# A minibinder against a C2H2-type domain-containing protein

We start with a 64-residue minibinder that rests two helices against a C2H2-type domain-containing protein from Pseudonocardiaceae. Every structure and binding effect here, however plausible, is computed rather than measured.

The target: MTRKHVIVPPFRDLDPELELAERLLAQGNPWLDGVVAALPDEPAAADRLNRILAGTGAAPRLRRAGNGWRVVHVTSWPGCGDLVAGASGLAGLVAYGGWRRLKRCAVCAQAFCDRTSGCSRRWCSGHRPHAEPGTSGVH

The starting design: MKTIDEFLAEITEEYKDPFRGMPEEAMAQFLKNAWAYEREEEGDSGISPEDVRRIEEVAERIAA

Folding the sequences together gives this model.
Amino acid sequence: MTRKHVIVPPFRDLDPELELAERLLAQGNPWLDGVVAALPDEPAAADRLNRILAGTGAAPRLRRAGNGWRVVHVTSWPGCGDLVAGASGLAGLVAYGGWRRLKRCAVCAQAFCDRTSGCSRRWCSGHRPHAEPGTSGVH
Amino acid sequence: MKTIDEFLAEITEEYKDPFRGMPEEAMAQFLKNAWAYEREEEGDSGISPEDVRRIEEVAERIAA
């Protein structure tokens, strides 16, 4: 039953950038969808993610977050701020070993991030026919 | 080592939909930034004027 090795990224520390990446994936963002499309070839997916960050000119900045400081990535390109922040969220996820968390919904093929502790989710937040009460919070 | 033409063929196929509608100048700068990154990862330095012209040529074609 228990998986032999399941890394649980520090999801709360990856937010809000990871939440933004999830939203962009749910909206069908073609840049981030392309990263997931390369999996399970992790080097290819990383290359695509790096091309987004490099191509948009993403740069690190410090931002205060509560009682601490976070490195965030920003760009001066108009309209690309959300893409850069979302791409940075994916980069943070995978730096903690989270490639396996990036999946396609078993119902609609939408890319999503599996936040479950066992990495066992098979569907996006919009498709929960009977498995996990409370995901998405609509009921 | 990946040639510039191999790189451009890959990246324009990977991102063909988001490149549609992107202003030509923005696409050219995206491609220059991404190519410069690729070269640095392979141990090369900078991008040549020939690479710049090739990138601008491709961006013009796609933006048309």

The binder's Y15, P18, F19, M22 and F30 gather around target W31, while its E10, E14 and E38 form salt bridges with target R51. Its second helix also covers target A54, G55 and W77. Each trial makes substitutions in the best binder so far, the running best.

## Trial 1: A26→L and Q29→H

In the second helix, A26 grazes target W77 and Q29 rests against it. Let's talk about leucine and histidine here: predicted binding hardly changes, so the starting design stays. L26 reaches target W77 and C80, and H29 hydrogen-bonds to that tryptophan. Losses elsewhere, including hydrogen bonds to the target backbone, may cancel these gains.

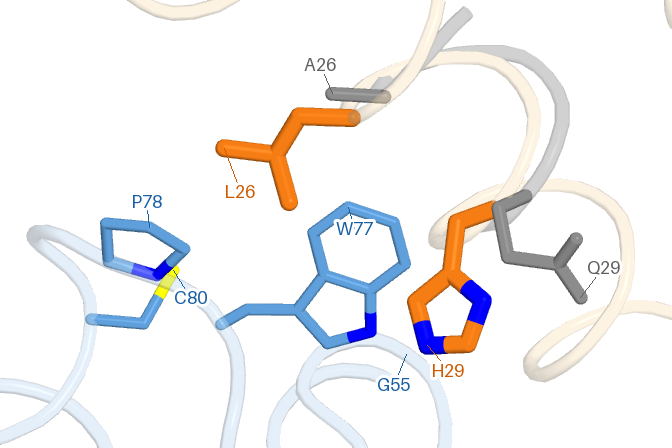
A26→L and Q29→H near target W77 and C80, with old side chains gray, new ones orange and target residues blue. Dashes in these pictures mark polar contacts in a single prediction; a bond that most other predictions lack is treated as absent in the text.

## Trial 2: E14→Q and Y37→Q

First-helix E14 pairs with target R48 and R51; second-helix Y37 touches target A54 and hydrogen-bonds to target N50. Predicted binding by this variant surpasses that of the running best, and both substitutions carry forward. Q14 lies against target R48 and hydrogen-bonds to R51, while Q37 keeps only target A54. We cannot tell which glutamine helps.

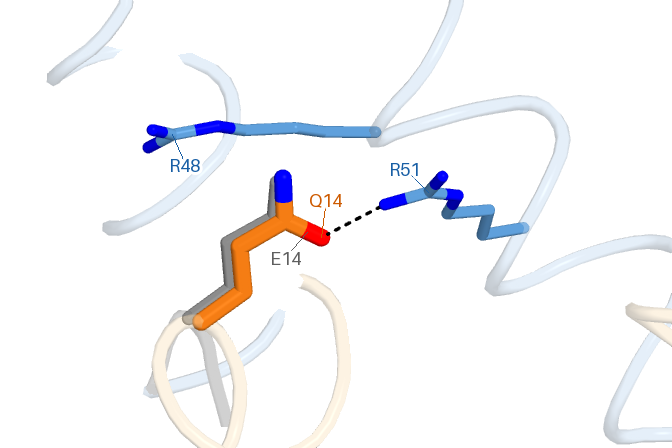
E14→Q beside target R48 and R51.

## Trial 3: A34→V

Second-helix A34 just brushes target R51, A54 and G55. When valine is introduced, modelled binding improves, and we keep it. V34 settles against target R51 and A54, probably filling space that alanine leaves empty.

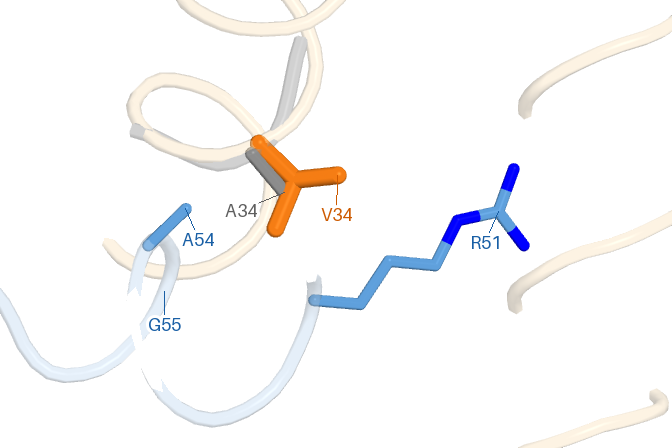
A34→V beside target R51, A54 and G55.

## Trial 4: E10→Q and F19→W

In the first helix, E10 pairs with target R51 and F19 leans on target W31. Per the model, these substitutions probably impair recognition, so neither stays. Q10 reduces the salt bridge to a hydrogen bond, and W19 still meets target W31. Either lost charge or added bulk could be responsible.

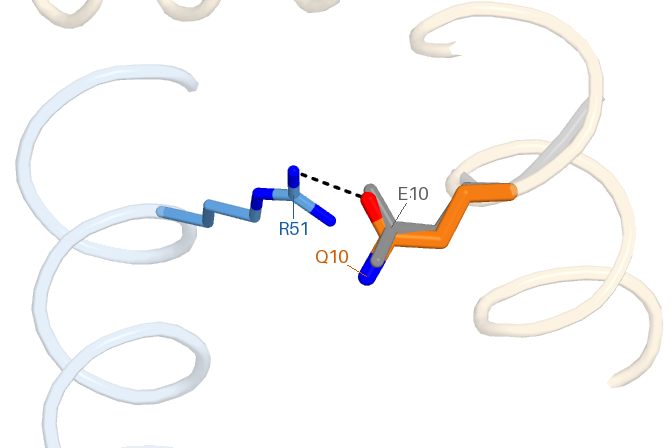
E10→Q beside target R51.

## Trial 5: M22→L

In the running best, loop residue M22 only skims target W31 and W77. We can flag leucine as probably tighter in the prediction, and it carries forward. L22 nestles against target W31, perhaps because a branched, less flexible side chain settles there more readily.

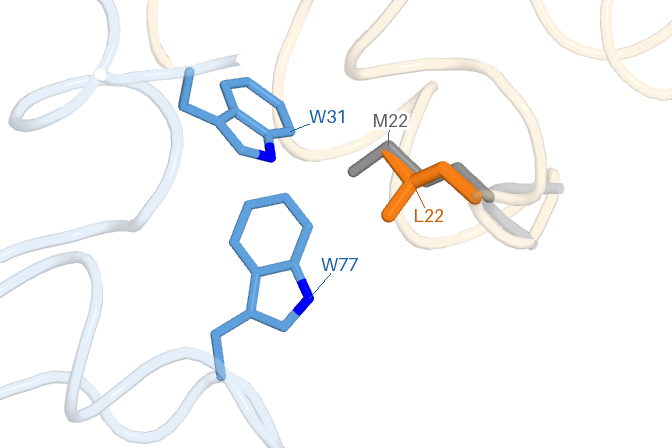
M22→L beside target W31 and W77.

## Trial 6: L22→G and V34→L

L22 covers target W31, and V34 meets target R51 and A54. Predicted affinity after these substitutions stands far below that of the running best, which stays. No reliable arrangement emerges. Glycine may sacrifice packing and leucine may crowd the interface, but we cannot separate their effects.

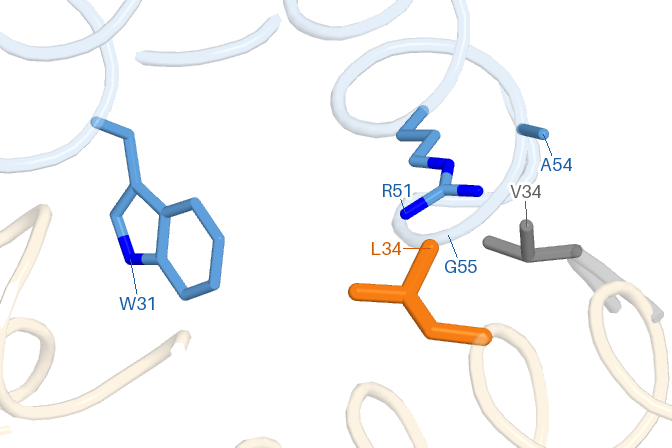
V34→L near target R51, A54 and G55.

## Trial 7: F30→W

Second-helix F30 sits among target W31, I52, G55 and W77. Let's talk about tryptophan here: it hurts predicted binding and is dropped. W30 gains target R51 and T56 but loses I52, suggesting that the larger ring fits this hydrophobic patch less well.

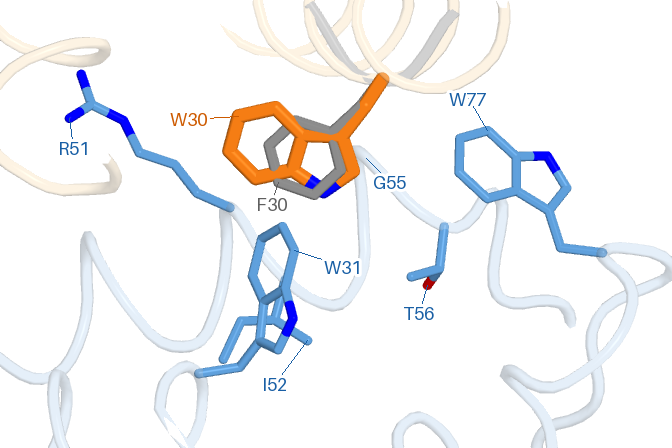
F30→W among target W31, R51, I52, T56 and W77.

## Trial 8: E10→H

We return to E10 and its salt bridge with target R51. Computed binding by the histidine variant trails that of the running best, so glutamate stays. H10 scarcely reaches the arginine, and a mostly neutral ring probably cannot replace the charge attraction.

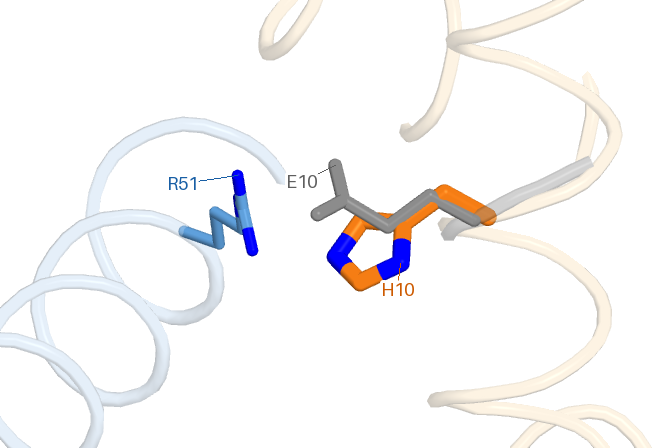
E10→H beside target R51.

## Trial 9: E10→H and Y15→T

E10 pairs with target R51, while first-helix Y15 touches target W31 and R51 and hydrogen-bonds to the backbone of target R48. When both substitutions are introduced, predicted binding weakens sharply, and neither is kept. The binder cannot be placed reliably. Since E10→H alone costs less, losing the aromatic ring probably adds to the damage.

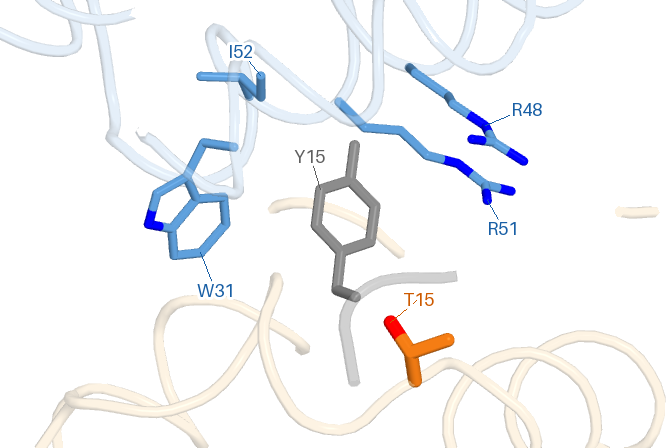
Y15→T, overlaid on the earlier design's pose, near target W31, R48, R51 and I52.

## Trial 10: F30→I and N33→L

F30 occupies the patch around target W31 and I52; a turn along, N33 hydrogen-bonds to the backbone of target G55. Per the model, this pair probably impairs recognition severely, and we discard it. With the placement uncertain, the missing ring and the missing amide are both suspects.

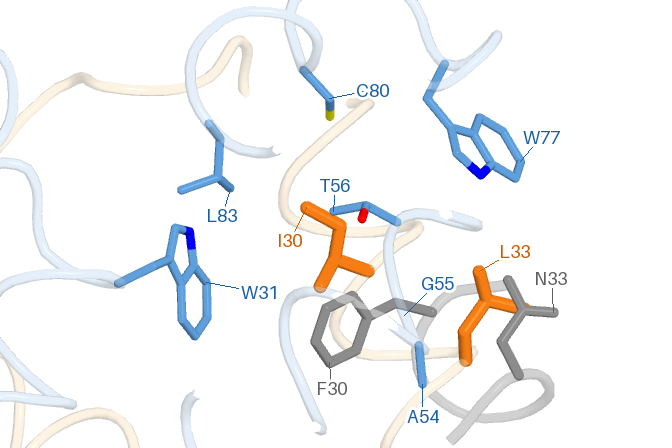
F30→I and N33→L near target W31, G55 and W77.

## Trial 11: F30→H

Now only F30 changes, amid its contacts with target W31, I52, G55 and W77. We flag histidine as probably far looser in the prediction, so phenylalanine stays. There is no dependable structure to inspect, but a smaller, polar ring plausibly suits these hydrophobic neighbours poorly.

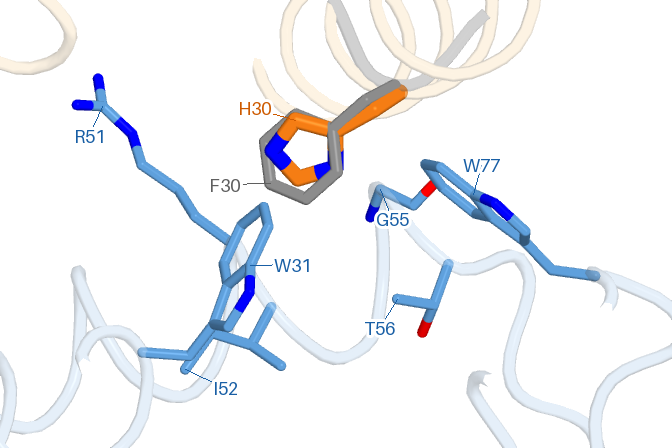
F30→H, overlaid on the earlier design's pose, near target W31, I52 and W77.

## Trial 12: D17→K and F30→Y

First-helix D17 grazes target P30, while F30 lies against target I52 and its neighbours. Expected affinity after these substitutions stands far below that of the running best, and both are dropped. K17 remains peripheral; Y30 loses target I52 and hydrogen-bonds to the backbone of target R51. That hints at tyrosine as the cause, though this trial cannot isolate it.

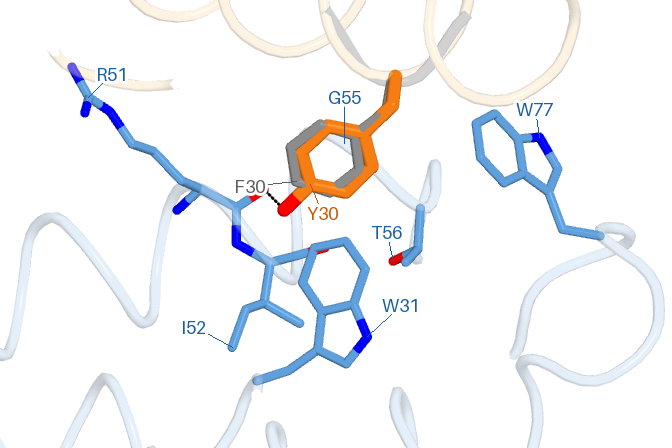
F30→Y near target W31, R51 and I52.

## Trial 13: F7→D

First-helix F7 makes only glancing contact with target R51 in the running best. Let's talk about aspartate here: it badly hurts predicted binding and is rejected. D7 finds no lasting partner on the target. So small a contact change doesn't explain the loss; perhaps F7 supports the binder's own fold.

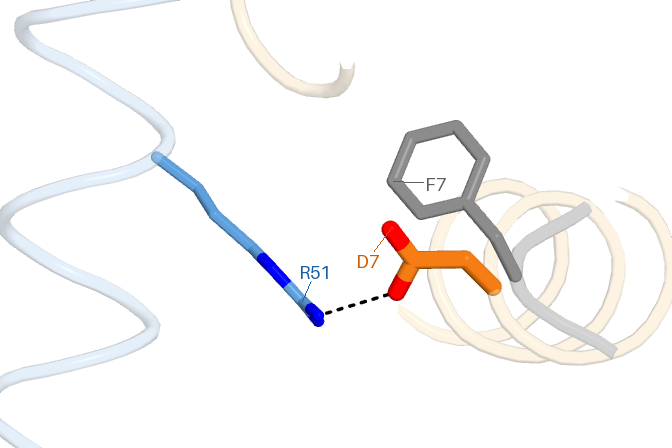
F7→D near target R51.

## Trial 14: F30→Y

Tyrosine now comes alone, replacing the ring that meets target W31, I52, G55 and W77. Predicted binding by this variant falls far behind that of the running best, so F30 remains. Y30 again trades target I52 for a backbone hydrogen bond to target R51. The added hydroxyl suffices for a large loss, probably by shifting the ring from its seat.

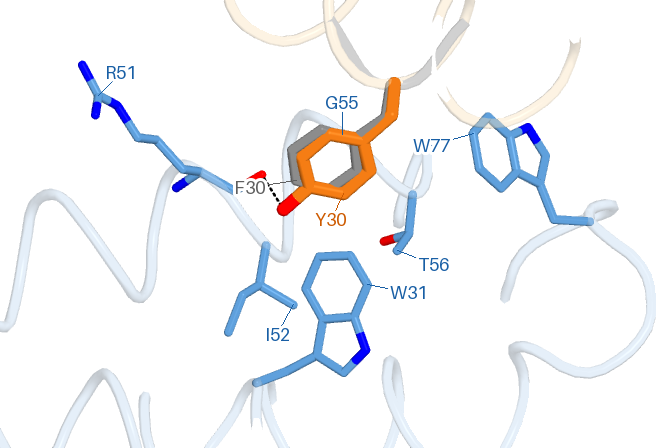
F30→Y among target W31, R51, I52, G55 and W77.

## Trial 15: E10→Y and F30→N

E10 supplies a salt bridge to target R51, and F30 covers the patch around target I52. When tyrosine and asparagine are introduced, modelled binding weakens greatly, and the running best stands. No trustworthy arrangement emerges, though losing both charge pairing and hydrophobic packing is a plausible cause.

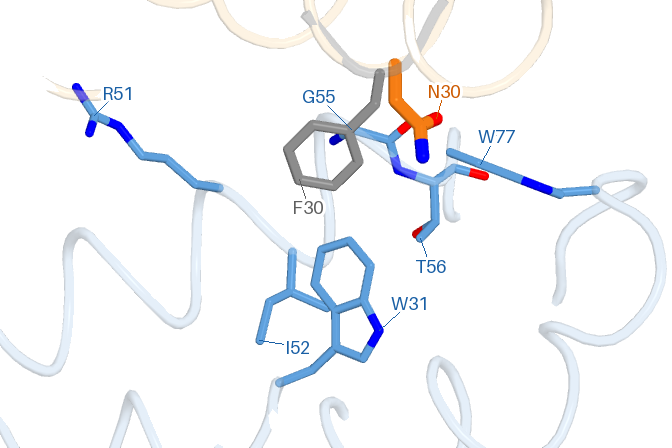
F30→N, overlaid on the earlier design's pose, near target W31, I52 and W77.

## Trial 16: D5→E and Y15→F

First-helix D5 has no stable target contact; Y15 touches target W31 and R51 and hydrogen-bonds to the backbone of target R48. Per the model, the pair probably enhances recognition, and both carry forward. E5 stays off the interface, while F15 rests against target W31, R48, R51 and I52. Binder Q14 gains a hydrogen bond to target D47, although binder E10 now sits near that like charge. Better ring packing may explain the gain, but neither substitution is tested alone.

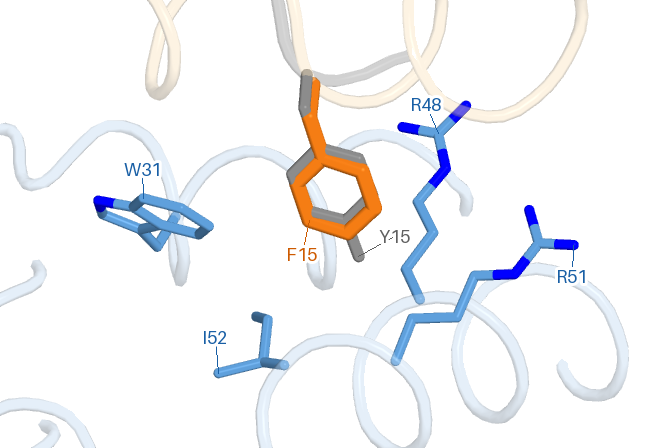
Y15→F among target W31, R48, R51 and I52.

## Trial 17: K2→E and N33→I

Loop residue K2 lies near the similarly charged target R51, and N33 hydrogen-bonds to the backbone of target G55. We flag this pair as probably far looser in the prediction, and keep neither. E2 finds no steady partner, and I33 only skims target A54, G55 and W77. Binder Q14 gains packing, but L22 and Q37 lose theirs. The missing backbone bond may unsettle the binder, though K2→E could contribute.

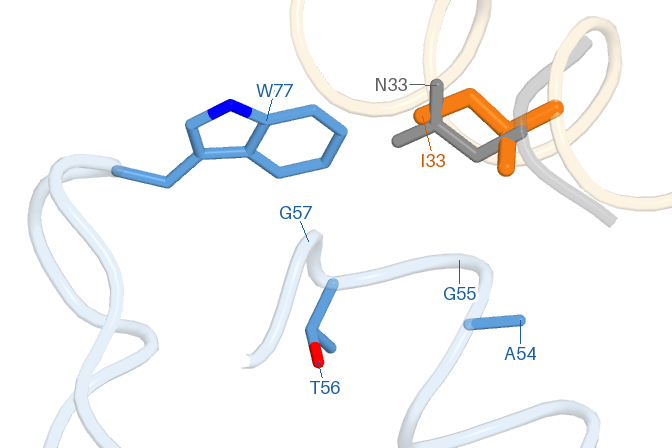
N33→I near target A54, G55 and W77.

## What this target wants

The overall best comes from trial 16 and carries D5→E, E14→Q, Y15→F, M22→L, A34→V and Y37→Q. It is predicted to bind far better than the start, with a confidently modelled interface.

Its sequence: MKTIEEFLAEITEQFKDPFRGLPEEAMAQFLKNVWAQEREEEGDSGISPEDVRRIEEVAERIAA

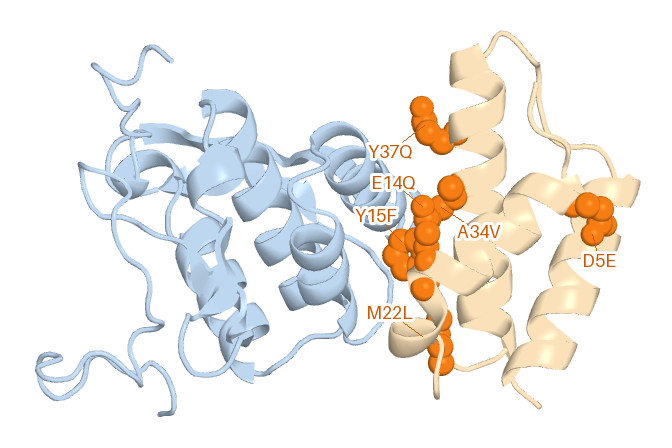
The final complex, with the target pale blue, the binder pale orange and side chains that differ from the start as orange spheres.

The predictions favor hydrophobic cover over target W31 and I52, supplied by a cluster of binder F15, P18, F19, L22 and F30. Position 30 looks especially demanding: phenylalanine beats tryptophan, histidine and tyrosine. Leucine at 22 and valine at 34 each help on their own, apparently through closer packing.

Around that cluster, they favor glutamate at binder position 10 facing target R51. The best design also retains the salt bridge from its E38 and the backbone hydrogen bond from its N33, though neither is tested alone, and has glutamines at 14 and 37.

The predictions argue against aspartate at binder position 7, histidine at 10 and replacing F30. Less directly, paired substitutions caution against threonine at 15, glycine at 22, leucine at 34 and aliphatic side chains at 33.